# Mutations in an antibody Fv modelled against a clostridial DUF4237 protein

The starting design was an antibody Fv set against a DUF4237 domain-containing protein from Clostridium, possibly a single domain of it. All structures and outcomes described here were computed, and none was tested experimentally.

Target sequence: MDLTKGNRPIKPLRVGEVIDRFGRETGNYVSLKYPTVTYEERALPYVKNPNAYHQYEIIKPILGVEYGEIAEAFGQCGGGIQYILPKSLKYYLENGYIREIFN

Starting design: VH: EVQLVESGGGLVQPGGSLRLSCAASGFTISNYYIHWVRKAPGKGLEWVARIDPSFGSTRYADSVKGRFTISADTSKNTAYLQMNSLRAEDTAVYYCSRSEIDGPGVFDYWGQGTLVTVSS VL: DIQMTQSPSSLSASVGDRVTITCRASQDDVGEVAWYQEKPGKAPKLLIYSTDTLESGVPSRFSGSRSGTDFTLTISSLQPEDFATYYCQQGDLYSYTFGQGTKVEIK

Predicted complex (target, then binder):
């Protein structure tokens, strides 16, 4: 998939898939837990904080999810696959689309 | 300090064109969505367009799609709105604003606005 | 696109009053809502994002809540500086829509 310009491709996230992120519920960018995406491959603008790590299981399908390879940014290598939800994590939690998984 | 400064507004005839600029300082536009939002006389706020300057993706309100083009020059830390085929209903104060990528879709900083008047 | 229908269009209130403004989304899948304050000659100012989170520096008399597709901005004790026009706004990945505005006037 060529993501150099214009529109990102769209796919659903399916029931049973696990997503994760470093960040607050007010955001909408996630990675799939499998395969594992490292912090550096996510190219985030903030310092790695283990307490900001969250993972969620998909309970209802999430449609309209854009995805693409993460570019190098913020001194990080990038290269993972980001998934961009149409709504915030908070929305999907509150409406039963996802549930947080704790270790 | 975060600032957004719009320029390029003015009087233009229907069917004409105008280009607005949004100069940003205190932050790097490639890390944010940059938006144009307008307020017509006697009306409320209307979102117009969005750009992700680093990726290049754009979105437009239906009312301007095909006539307006949002763009960015990250080397100048500036976004632009090219407005073509202008109509009387495009008369408004045009604000530049930003929202966080990977954050809530809200406009945390706004410029002072630039007035566009479309009149014969 | 999700339409946001704001009510009332205007209201008159006295200092100290509790003021409630409502926005209703046209679709059940609406996400989170923000609220803005606009004063004459000034750009809008963000008050609340993610439905109920106060922006930094915003007085605690402002609050936001949600019931289904109804979103509410409440000012618990109106102050002189709160006479302004208020807008709700939703934003998803694809579009951003504002309510029509509610003008809060002194009296």
């Amino acid at each position: 998939m060529d993501l150099t310009k214009g529109n990102r491709p769209i796919k659903p996230l399916r029931v049973g898939e696990v997503i994760d992120r470093f960040g607050r519920e007010t955001g909408n960018y996630v990675s799939l837990k499998y395969p594992t995406v490292t912090y550096e491959e996510r190219a985030l603008p903030y310092v790695k904080n283990p307490n900001a790590y969250h993972q969620y299981e998909i309970i209802k399908p999430i449609l309209g999810v854009e995805y693409g390879e993460i570019a190098e940014a913020f001194g990080q290598c990038g290269g993972g696959i980001q998934y961009i939800l149409p709504k915030s994590l908070k929305y999907y939690l509150e409406n039963g689309y996802i549930r947080e998984i704790f270790n | 300090e975060v600032q957004l400064v719009e320029s390029g507004g003015g009087l233009v005839q229907p069917g004409g064109s105008l280009r607005l600029s949004c100069a940003a300082s205190g932050f790097t536009i490639s890390n944010y969505y940059i938006h144009w939002v307008r307020k017509a006389p006697g009306k409320g706020l209307e979102w117009v367009a969005r750009i992700d300057p680093s990726f290049g993706s754009t979105r437009y309100a239906d009312s301007v799609k095909g006539r307006f083009t949002i763009s960015a020059d990250t080397s100048k830390n500036t976004a632009y709105l090219q407005m073509n085929s202008l109509r009387a209903e495009d008369t408004a104060v045009y604000y530049c604003s930003r929202s966080e990528i990977d954050g809530p879709g809200v406009f945390d900083y706004w410029g002072q606005g630039t007035l566009v008047t479309v009149s014969s | 696109d999700i339409q946001m229908t704001q009510s009332p269009s205007s209201l008159s209130a006295s200092v100290g009053d509790r003021v409630t403004i409502t926005c209703r989304a046209s679709q059940d899948d609406v996400g989170e809502v923000a609220w803005y304050q606009e004063k004459p000659g000034k750009a809008p100012k963000l008050l609340i994002y993610s439905t109920d989170t106060l922006e930094s520096g915003v007085p605690s008399r402002f609050s936001g809540s949600r019931s289904g597709t109804d979103f509410t901005l409440t000012i618990s004790s109106l102050q002189p500086e709160d006479f302004a026009t208020y807008y709700c706004q939703q934003g998803d990945l694809y579009s951003y829509t504002f309510g029509q505005g509610t003008k809060v006037e002194i009296k």

Numbering runs sequentially along each chain and follows no antibody scheme. H: and L: mark the binder's heavy and light chains, and unprefixed residues belong to the target.

In the heavy chain, H:D52 formed a salt bridge with R8, H:F55 lay against L3 and R8, and H:N31 rested on F74. H:Y33, H:I101 and H:D102 gathered around Y29, with H:D102 also reaching R21. In the light chain, L:L93 and L:Y94 covered P86, L:D29 met K87, and L:E32 and L:S50 met K90.

## H:P104L and L:E32M

The variant with H:P104L and L:E32M was predicted to engage the target less strongly than the starting design, and was set aside. H:P104, in CDR-H3, had only grazed T26, whereas L:E32, in CDR-L1, had formed a salt bridge with K90. Losing that charge pair may have outweighed relief from the nearby negative E94, although no reliable pose emerged to show this.

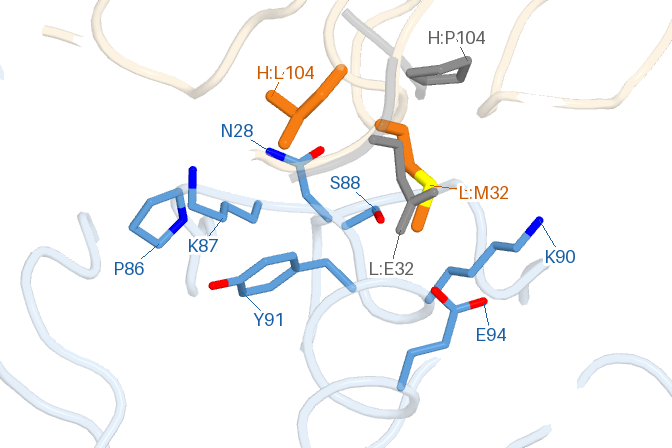
L:E32M and H:P104L near N28, K90 and E94, with old side chains gray, new ones orange and target residues blue. Dashes in these pictures mark polar contacts in a single prediction; the description keeps to bonds found in a majority of the models.

## H:E100Y, L:Y49Q and L:S50Y

With H:E100Y, L:Y49Q and L:S50Y, the binder lost much of its predicted affinity and could not be placed with confidence. Neither H:E100 nor the framework residue L:Y49 had made a lasting contact, but the backbone of L:S50, in CDR-L2, had hydrogen-bonded to K90. A bulky tyrosine may have crowded that approach.

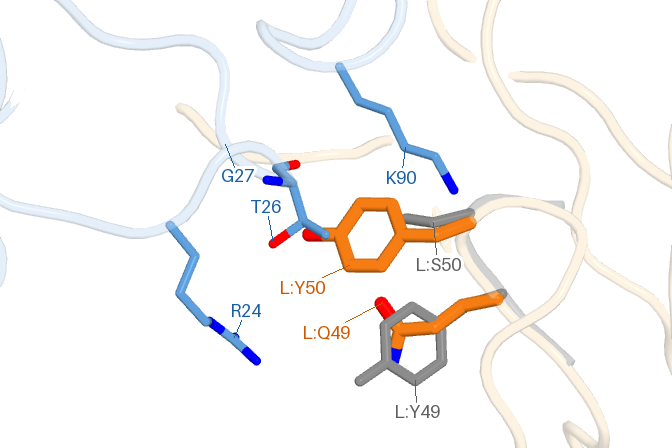
L:S50Y and L:Y49Q near R24, T26 and K90, laid onto the earlier pose.

## H:D102R, L:V30A and L:D92S

Combining H:D102R, L:V30A and L:D92S probably gave a far worse binder, with no dependable pose. H:D102, in CDR-H3, had paired with R21, hydrogen-bonded to the backbone of N28 and Y29, and lain against Y29. Arginine would put a positive charge beside R21, making it the likeliest cause, since the replaced light-chain residues had only brushed the target.

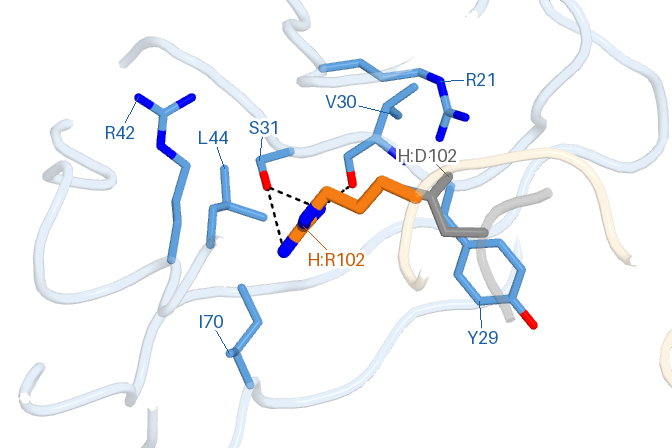
H:D102R near R21 and Y29.

## L:D29M, L:Y49H and L:Y94F

The L:D29M, L:Y49H and L:Y94F variant was predicted to engage the target much less strongly than the starting design, and its placement was uncertain. L:Y94, in CDR-L3, had rested on P86 and hydrogen-bonded to the backbone of G64; phenylalanine keeps the ring but lacks the hydroxyl. L:D29M also removed a negative charge beside K87, so either loss could have mattered. L:Y49 had made no stable contact.

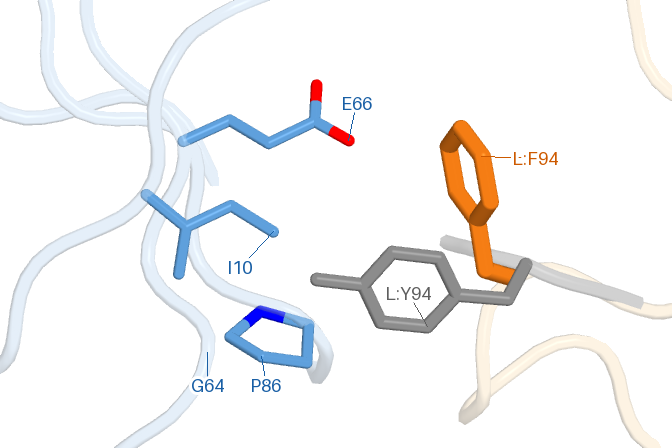
L:Y94F near G64, E66 and P86, laid onto the earlier pose.

## H:F55M, H:I101L and L:T53E

With H:F55M, H:I101L and L:T53E, the binder gained greatly in predicted affinity and became the best design so far. L:T53, in CDR-L2, had contributed no stable contact, whereas glutamate formed a salt bridge with R24. H:M55, in CDR-H2, kept the packing against R8 but left L3, and H:L101 only skimmed Y29, on which isoleucine had rested.

Elsewhere, L:Y49 hydrogen-bonded to R24, L:R66 paired with E94 and L:Y94 lay against E66. H:N31 lost its packing on F74, H:Y33 its bond to Y29 and L:D29 its packing on K87. The new hold on R24 is a plausible source of the gain, though no mutation was tried alone. All three were carried forward.

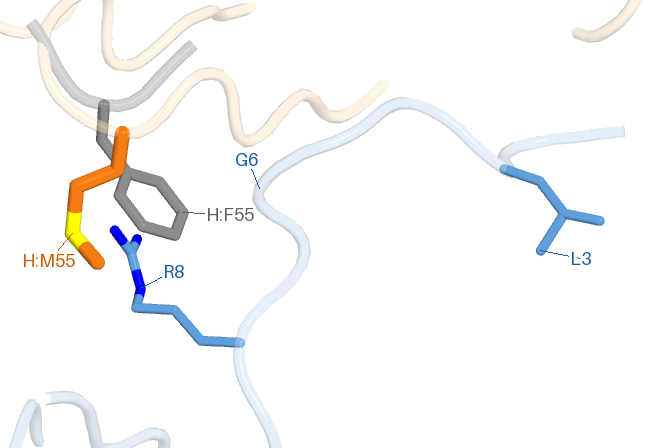
H:F55M near L3, G6 and R8.

## L:L93V and L:Y94M

Adding L:L93V and L:Y94M in CDR-L3 probably gave a worse binder than the best design so far. L:L93 had lain across E66, I84 and P86, with a backbone-to-backbone hydrogen bond to P86; the shorter valine rested against N28 instead. L:M94 found no lasting partner where tyrosine had covered E66. This patch appeared to need the reach of leucine, the aromatic ring, or both.

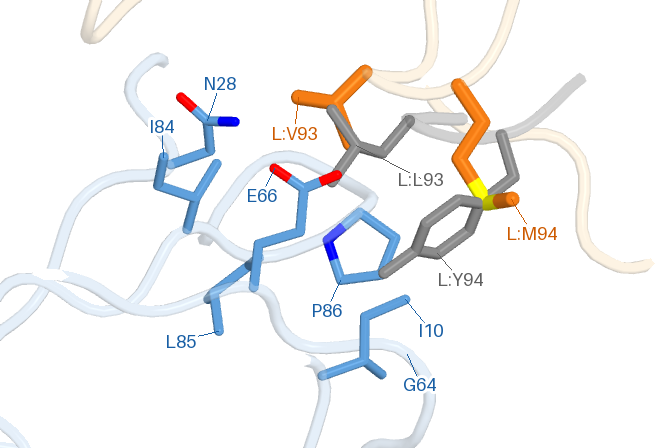
L:L93V and L:Y94M near N28, E66, I84 and P86.

## H:S57W, H:R59D and H:P104Q

The H:S57W, H:R59D and H:P104Q variant was predicted to engage the target less strongly than the best design so far. In CDR-H2, H:W57 lay against R8 and H:D59 formed a salt bridge with it, where the old residues had done little. H:Q104, however, only grazed T26, against which proline had packed. The pose shifted, restoring the H:Y33 bond to Y29 but separating H:M55 from R8, L:R66 from E94 and L:L93 from E66. The new contacts apparently did not repay those losses.

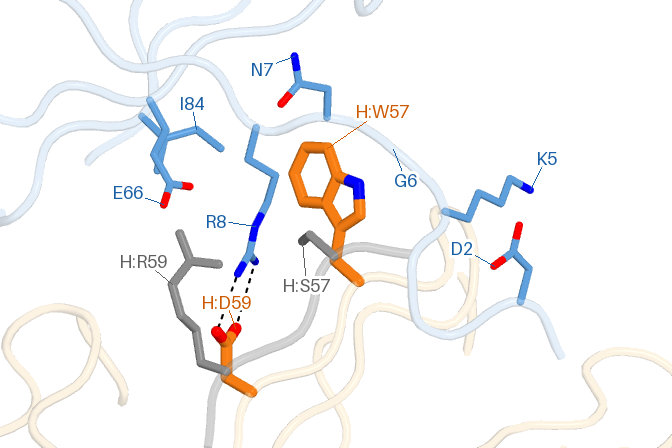
H:S57W and H:R59D near G6, R8 and E66.

## H:S57K, H:D102N and H:G103A

With H:S57K, H:D102N and H:G103A, predicted affinity fell steeply and no trustworthy pose remained. Asparagine resembles H:D102 in shape but lacks the charge to form a salt bridge with R21. Alanine may also have disturbed CDR-H3 where the H:G103 backbone had bonded to N28, while H:K57 brought positive charge toward the loop bearing R8.

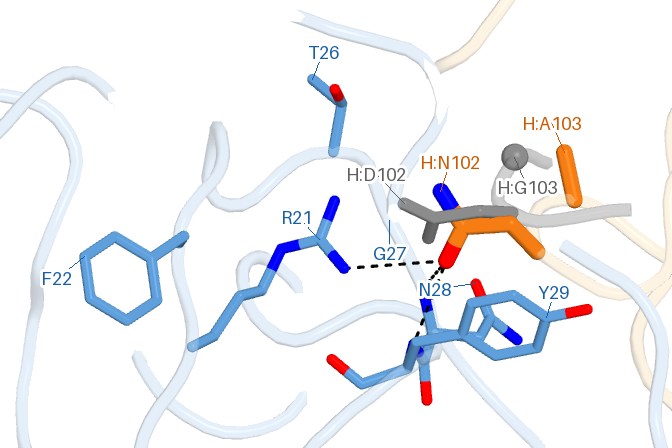
H:D102N and H:G103A near R21, N28 and Y29.

## H:M55L, H:S57H and L:E32Q

Together, H:M55L, H:S57H and L:E32Q probably made a far worse binder, whose position could not be settled. Branched leucine may have fitted against R8 less well than flexible methionine, and histidine added bulk where serine had brushed G6. L:E32Q removed the negative charge beside K90; any relief from repulsion by E94 did not rescue the variant.

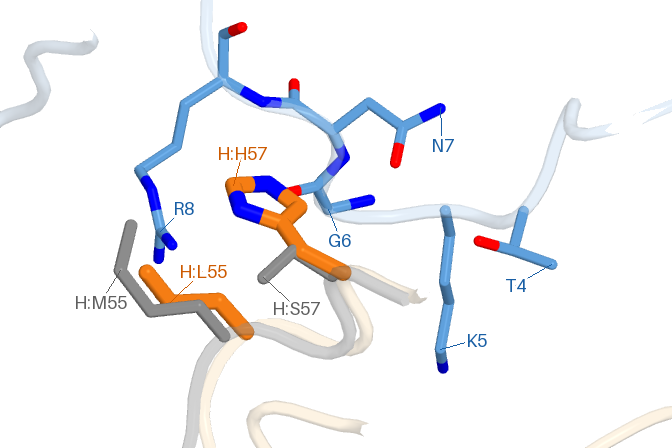
H:M55L and H:S57H near G6, N7 and R8, laid onto the earlier pose.

## H:D52E, H:S99G and L:Y49M

The H:D52E, H:S99G and L:Y49M variant was predicted to engage the target more strongly than the best design so far, and replaced it. H:D52, in CDR-H2, had by then kept only a faint contact with R8, and glutamate, one methylene longer, restored the salt bridge. This probably mattered most, since H:G99 made no stable contact and L:M49 gave up the hydrogen bond to R24. The gain came despite L:R66 also losing E94 and L:Y94 its packing on E66.

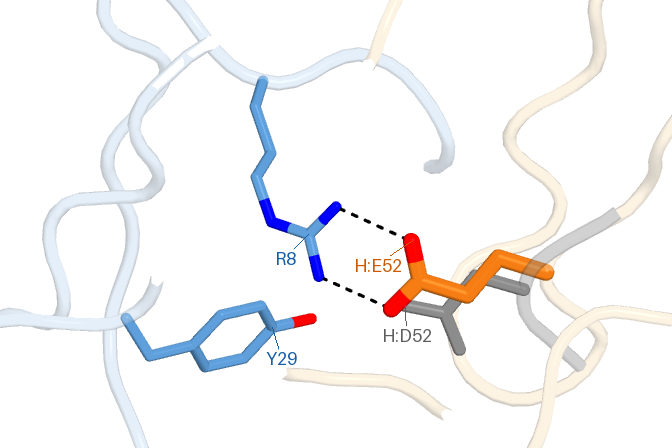
H:D52E near R8 and Y29.

## H:Y33L, L:E32F and L:L93Q

With H:Y33L, L:E32F and L:L93Q, the binder lost much of its predicted affinity, and no convincing pose was found. H:Y33, in CDR-H1, had only skimmed Y29, so the light-chain mutations were the stronger suspects. Phenylalanine could not keep the L:E32 salt bridge with K90, and polar glutamine was probably a poor substitute for leucine against the hydrophobic I84 and P86.

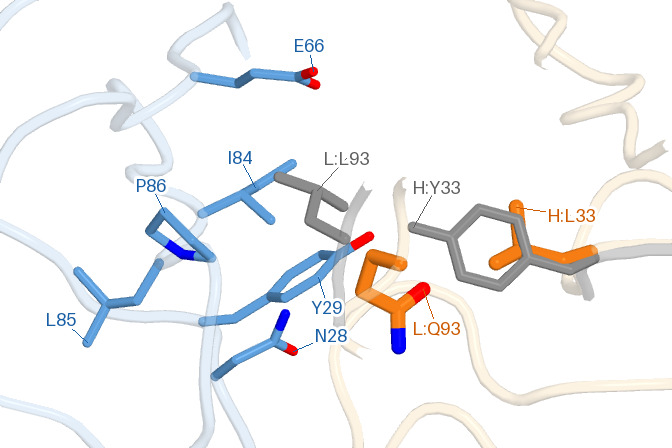
L:L93Q and H:Y33L near Y29, I84 and P86, laid onto the earlier pose.

## H:Y33F, H:P104V and L:D92Y

The combination of H:Y33F, H:P104V and L:D92Y was probably a much poorer binder and had no reliable pose. L:D92, in CDR-L3, had formed a salt bridge with K87 that tyrosine could not reproduce. Valine may also have loosened CDR-H3 where the rigid proline had rested on T26, while H:Y33F altered only a marginal contact with Y29.

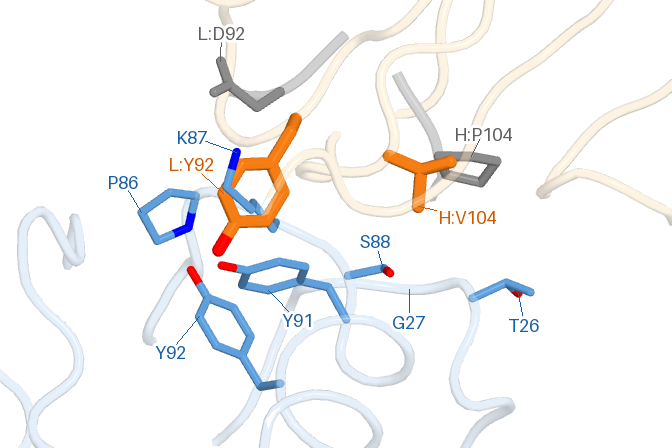
L:D92Y and H:P104V near T26 and K87, laid onto the earlier pose.

## H:G103R, L:S50N and L:D52N

The H:G103R, L:S50N and L:D52N variant was predicted to engage the target about as strongly as the best design so far, and was not retained. CDR-L2 lost its backbone hydrogen bond and salt bridge to K90, while L:N50 settled against T26. H:R103, like glycine, made only glancing contact. Around it, H:L101 gained packing on Y29, H:D102 on G27, and H:P104 traded T26 for N28. The gains and losses seemed to cancel.

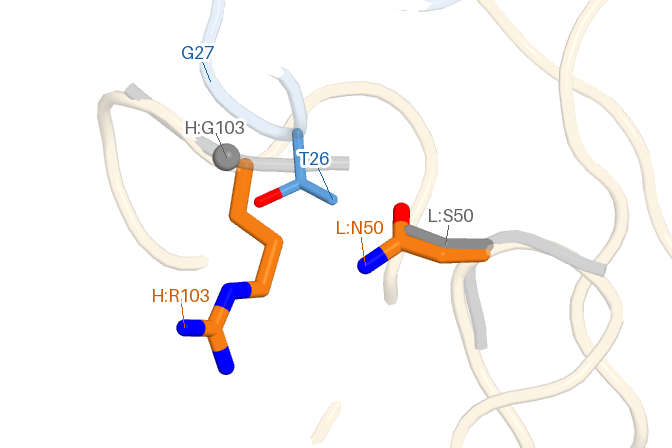
L:S50N and H:G103R near T26 and G27.

## H:T58H and H:G105F

With H:T58H and H:G105F, the binder gained predicted affinity and became the best design so far. Neither position had previously held a stable contact. H:H58, in CDR-H2, made a backbone hydrogen bond to N7, and H:F105, in CDR-H3, lay against N28 and K87. The ring plausibly filled space that glycine had left empty, although the two mutations were not separated. L:S50 and L:D52 lost their bonds to K90, again suggesting that these were dispensable.

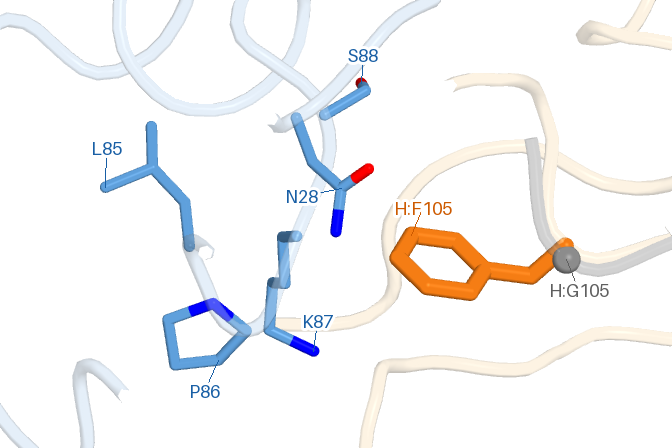
H:G105F near N28, P86 and K87.

## H:E52Q, H:S57D and H:G103N

Introducing H:E52Q, H:S57D and H:G103N probably gave a worse binder. Neutral H:Q52 lost the salt bridge with R8, which H:D57 took over, and H:N103 packed against T26. The pose shifted: H:Y33 bonded to Y29, but H:M55 left R8, and H:D102 exchanged its bonds to the N28 and Y29 backbone for bonds to R24 and T26. Pairing with R8 from another position may thus have pulled the heavy chain out of register.

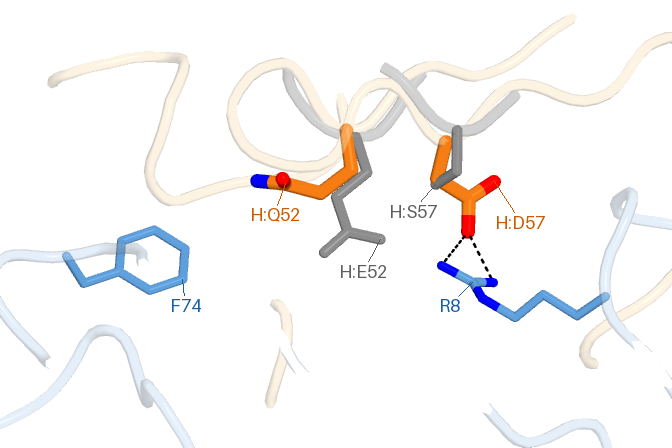
H:S57D and H:E52Q near R8 and F74, with the old binder laid onto the new pose.

## H:R59L and L:D52E

The H:R59L and L:D52E variant was predicted to engage the target about as strongly as the best design so far, which was kept. Leucine abolished the salt bridge that H:R59 had by then formed with E66, while the longer L:E52 paired with K90, which aspartate had only grazed. One charge pair appeared to offset the other.

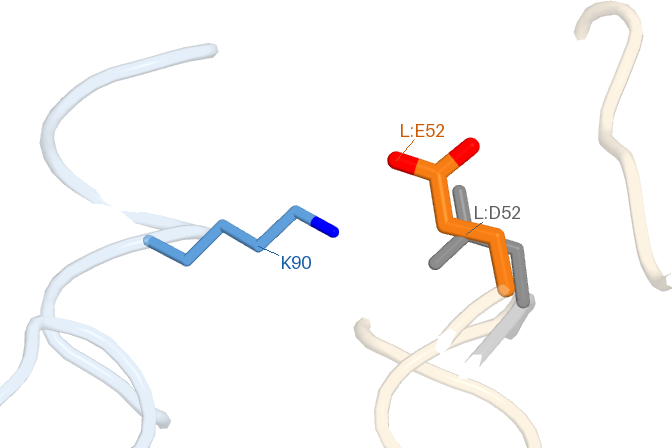
L:D52E near K90.

## H:G103N, H:P104T and L:Y94H

With H:G103N, H:P104T and L:Y94H, the binder lost predicted affinity. The smaller histidine only brushed G64 and E66, where tyrosine had bonded to the G64 backbone and covered P86. L:D92 also lost its salt bridge with K87. H:N103 added little, but H:T104 hydrogen-bonded to N28, H:Y33 bonded to Y29, and H:L101 packed on Y29 and F74. These heavy-chain gains apparently could not make up for the weakened CDR-L3 contacts.

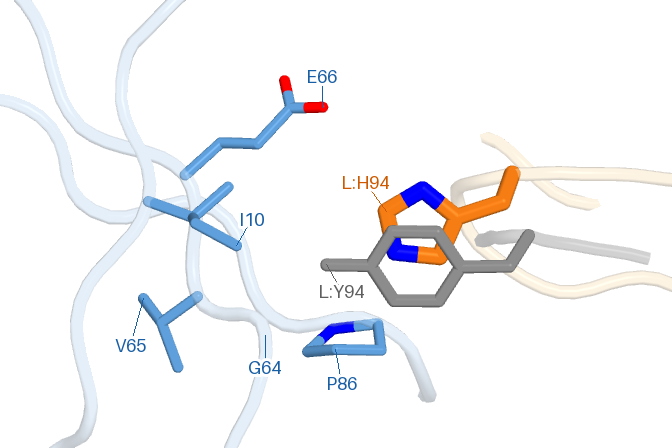
L:Y94H near G64, E66 and P86.

## The resulting design

The best design overall carried H:D52E, H:F55M, H:T58H, H:S99G, H:I101L, H:G105F, L:Y49M and L:T53E. Its interface was modelled with confidence, and it was predicted to bind far better than the starting design.

Final design: VH: EVQLVESGGGLVQPGGSLRLSCAASGFTISNYYIHWVRKAPGKGLEWVARIEPSMGSHRYADSVKGRFTISADTSKNTAYLQMNSLRAEDTAVYYCSRGELDGPFVFDYWGQGTLVTVSS VL: DIQMTQSPSSLSASVGDRVTITCRASQDDVGEVAWYQEKPGKAPKLLIMSTDELESGVPSRFSGSRSGTDFTLTISSLQPEDFATYYCQQGDLYSYTFGQGTKVEIK

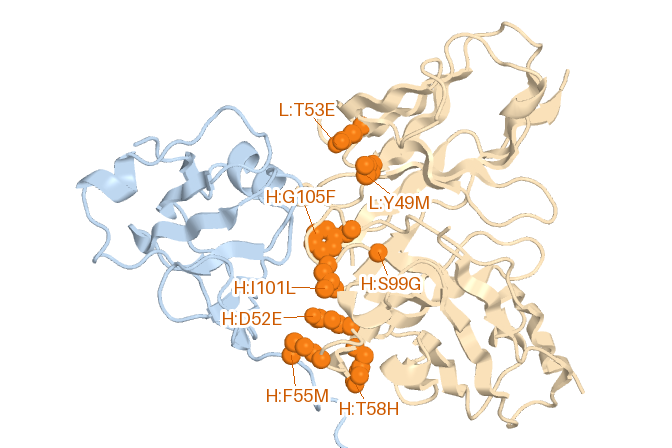
The whole final complex, with the target pale blue, the binder pale orange and side chains that differ from the start as orange spheres.

## What the target favored

The predictions favored acidic side chains facing the target's basic residues: H:E52 at R8, H:D102 at R21, L:E53 at R24, L:D92 at K87 and L:E32 at K90. Between these pairs they favored close packing, with methionine at H:55 against R8, phenylalanine at H:105 against N28 and K87, leucine at L:93 over I84 and P86, and tyrosine at L:94, long enough to reach the G64 backbone.

The predictions disfavored removing the charge at H:52, H:102, L:32 or L:92, and replacing H:P104, L:L93 or L:Y94. Moving or adding an acid near R8 at H:57 or H:59 accompanied a shifted pose and weaker predicted binding. Because mutations always came in groups, each of these preferences remains an inference. Taken together, they favored reaching the target from unused positions while preserving the CDR-H3 and CDR-L3 contacts already in place.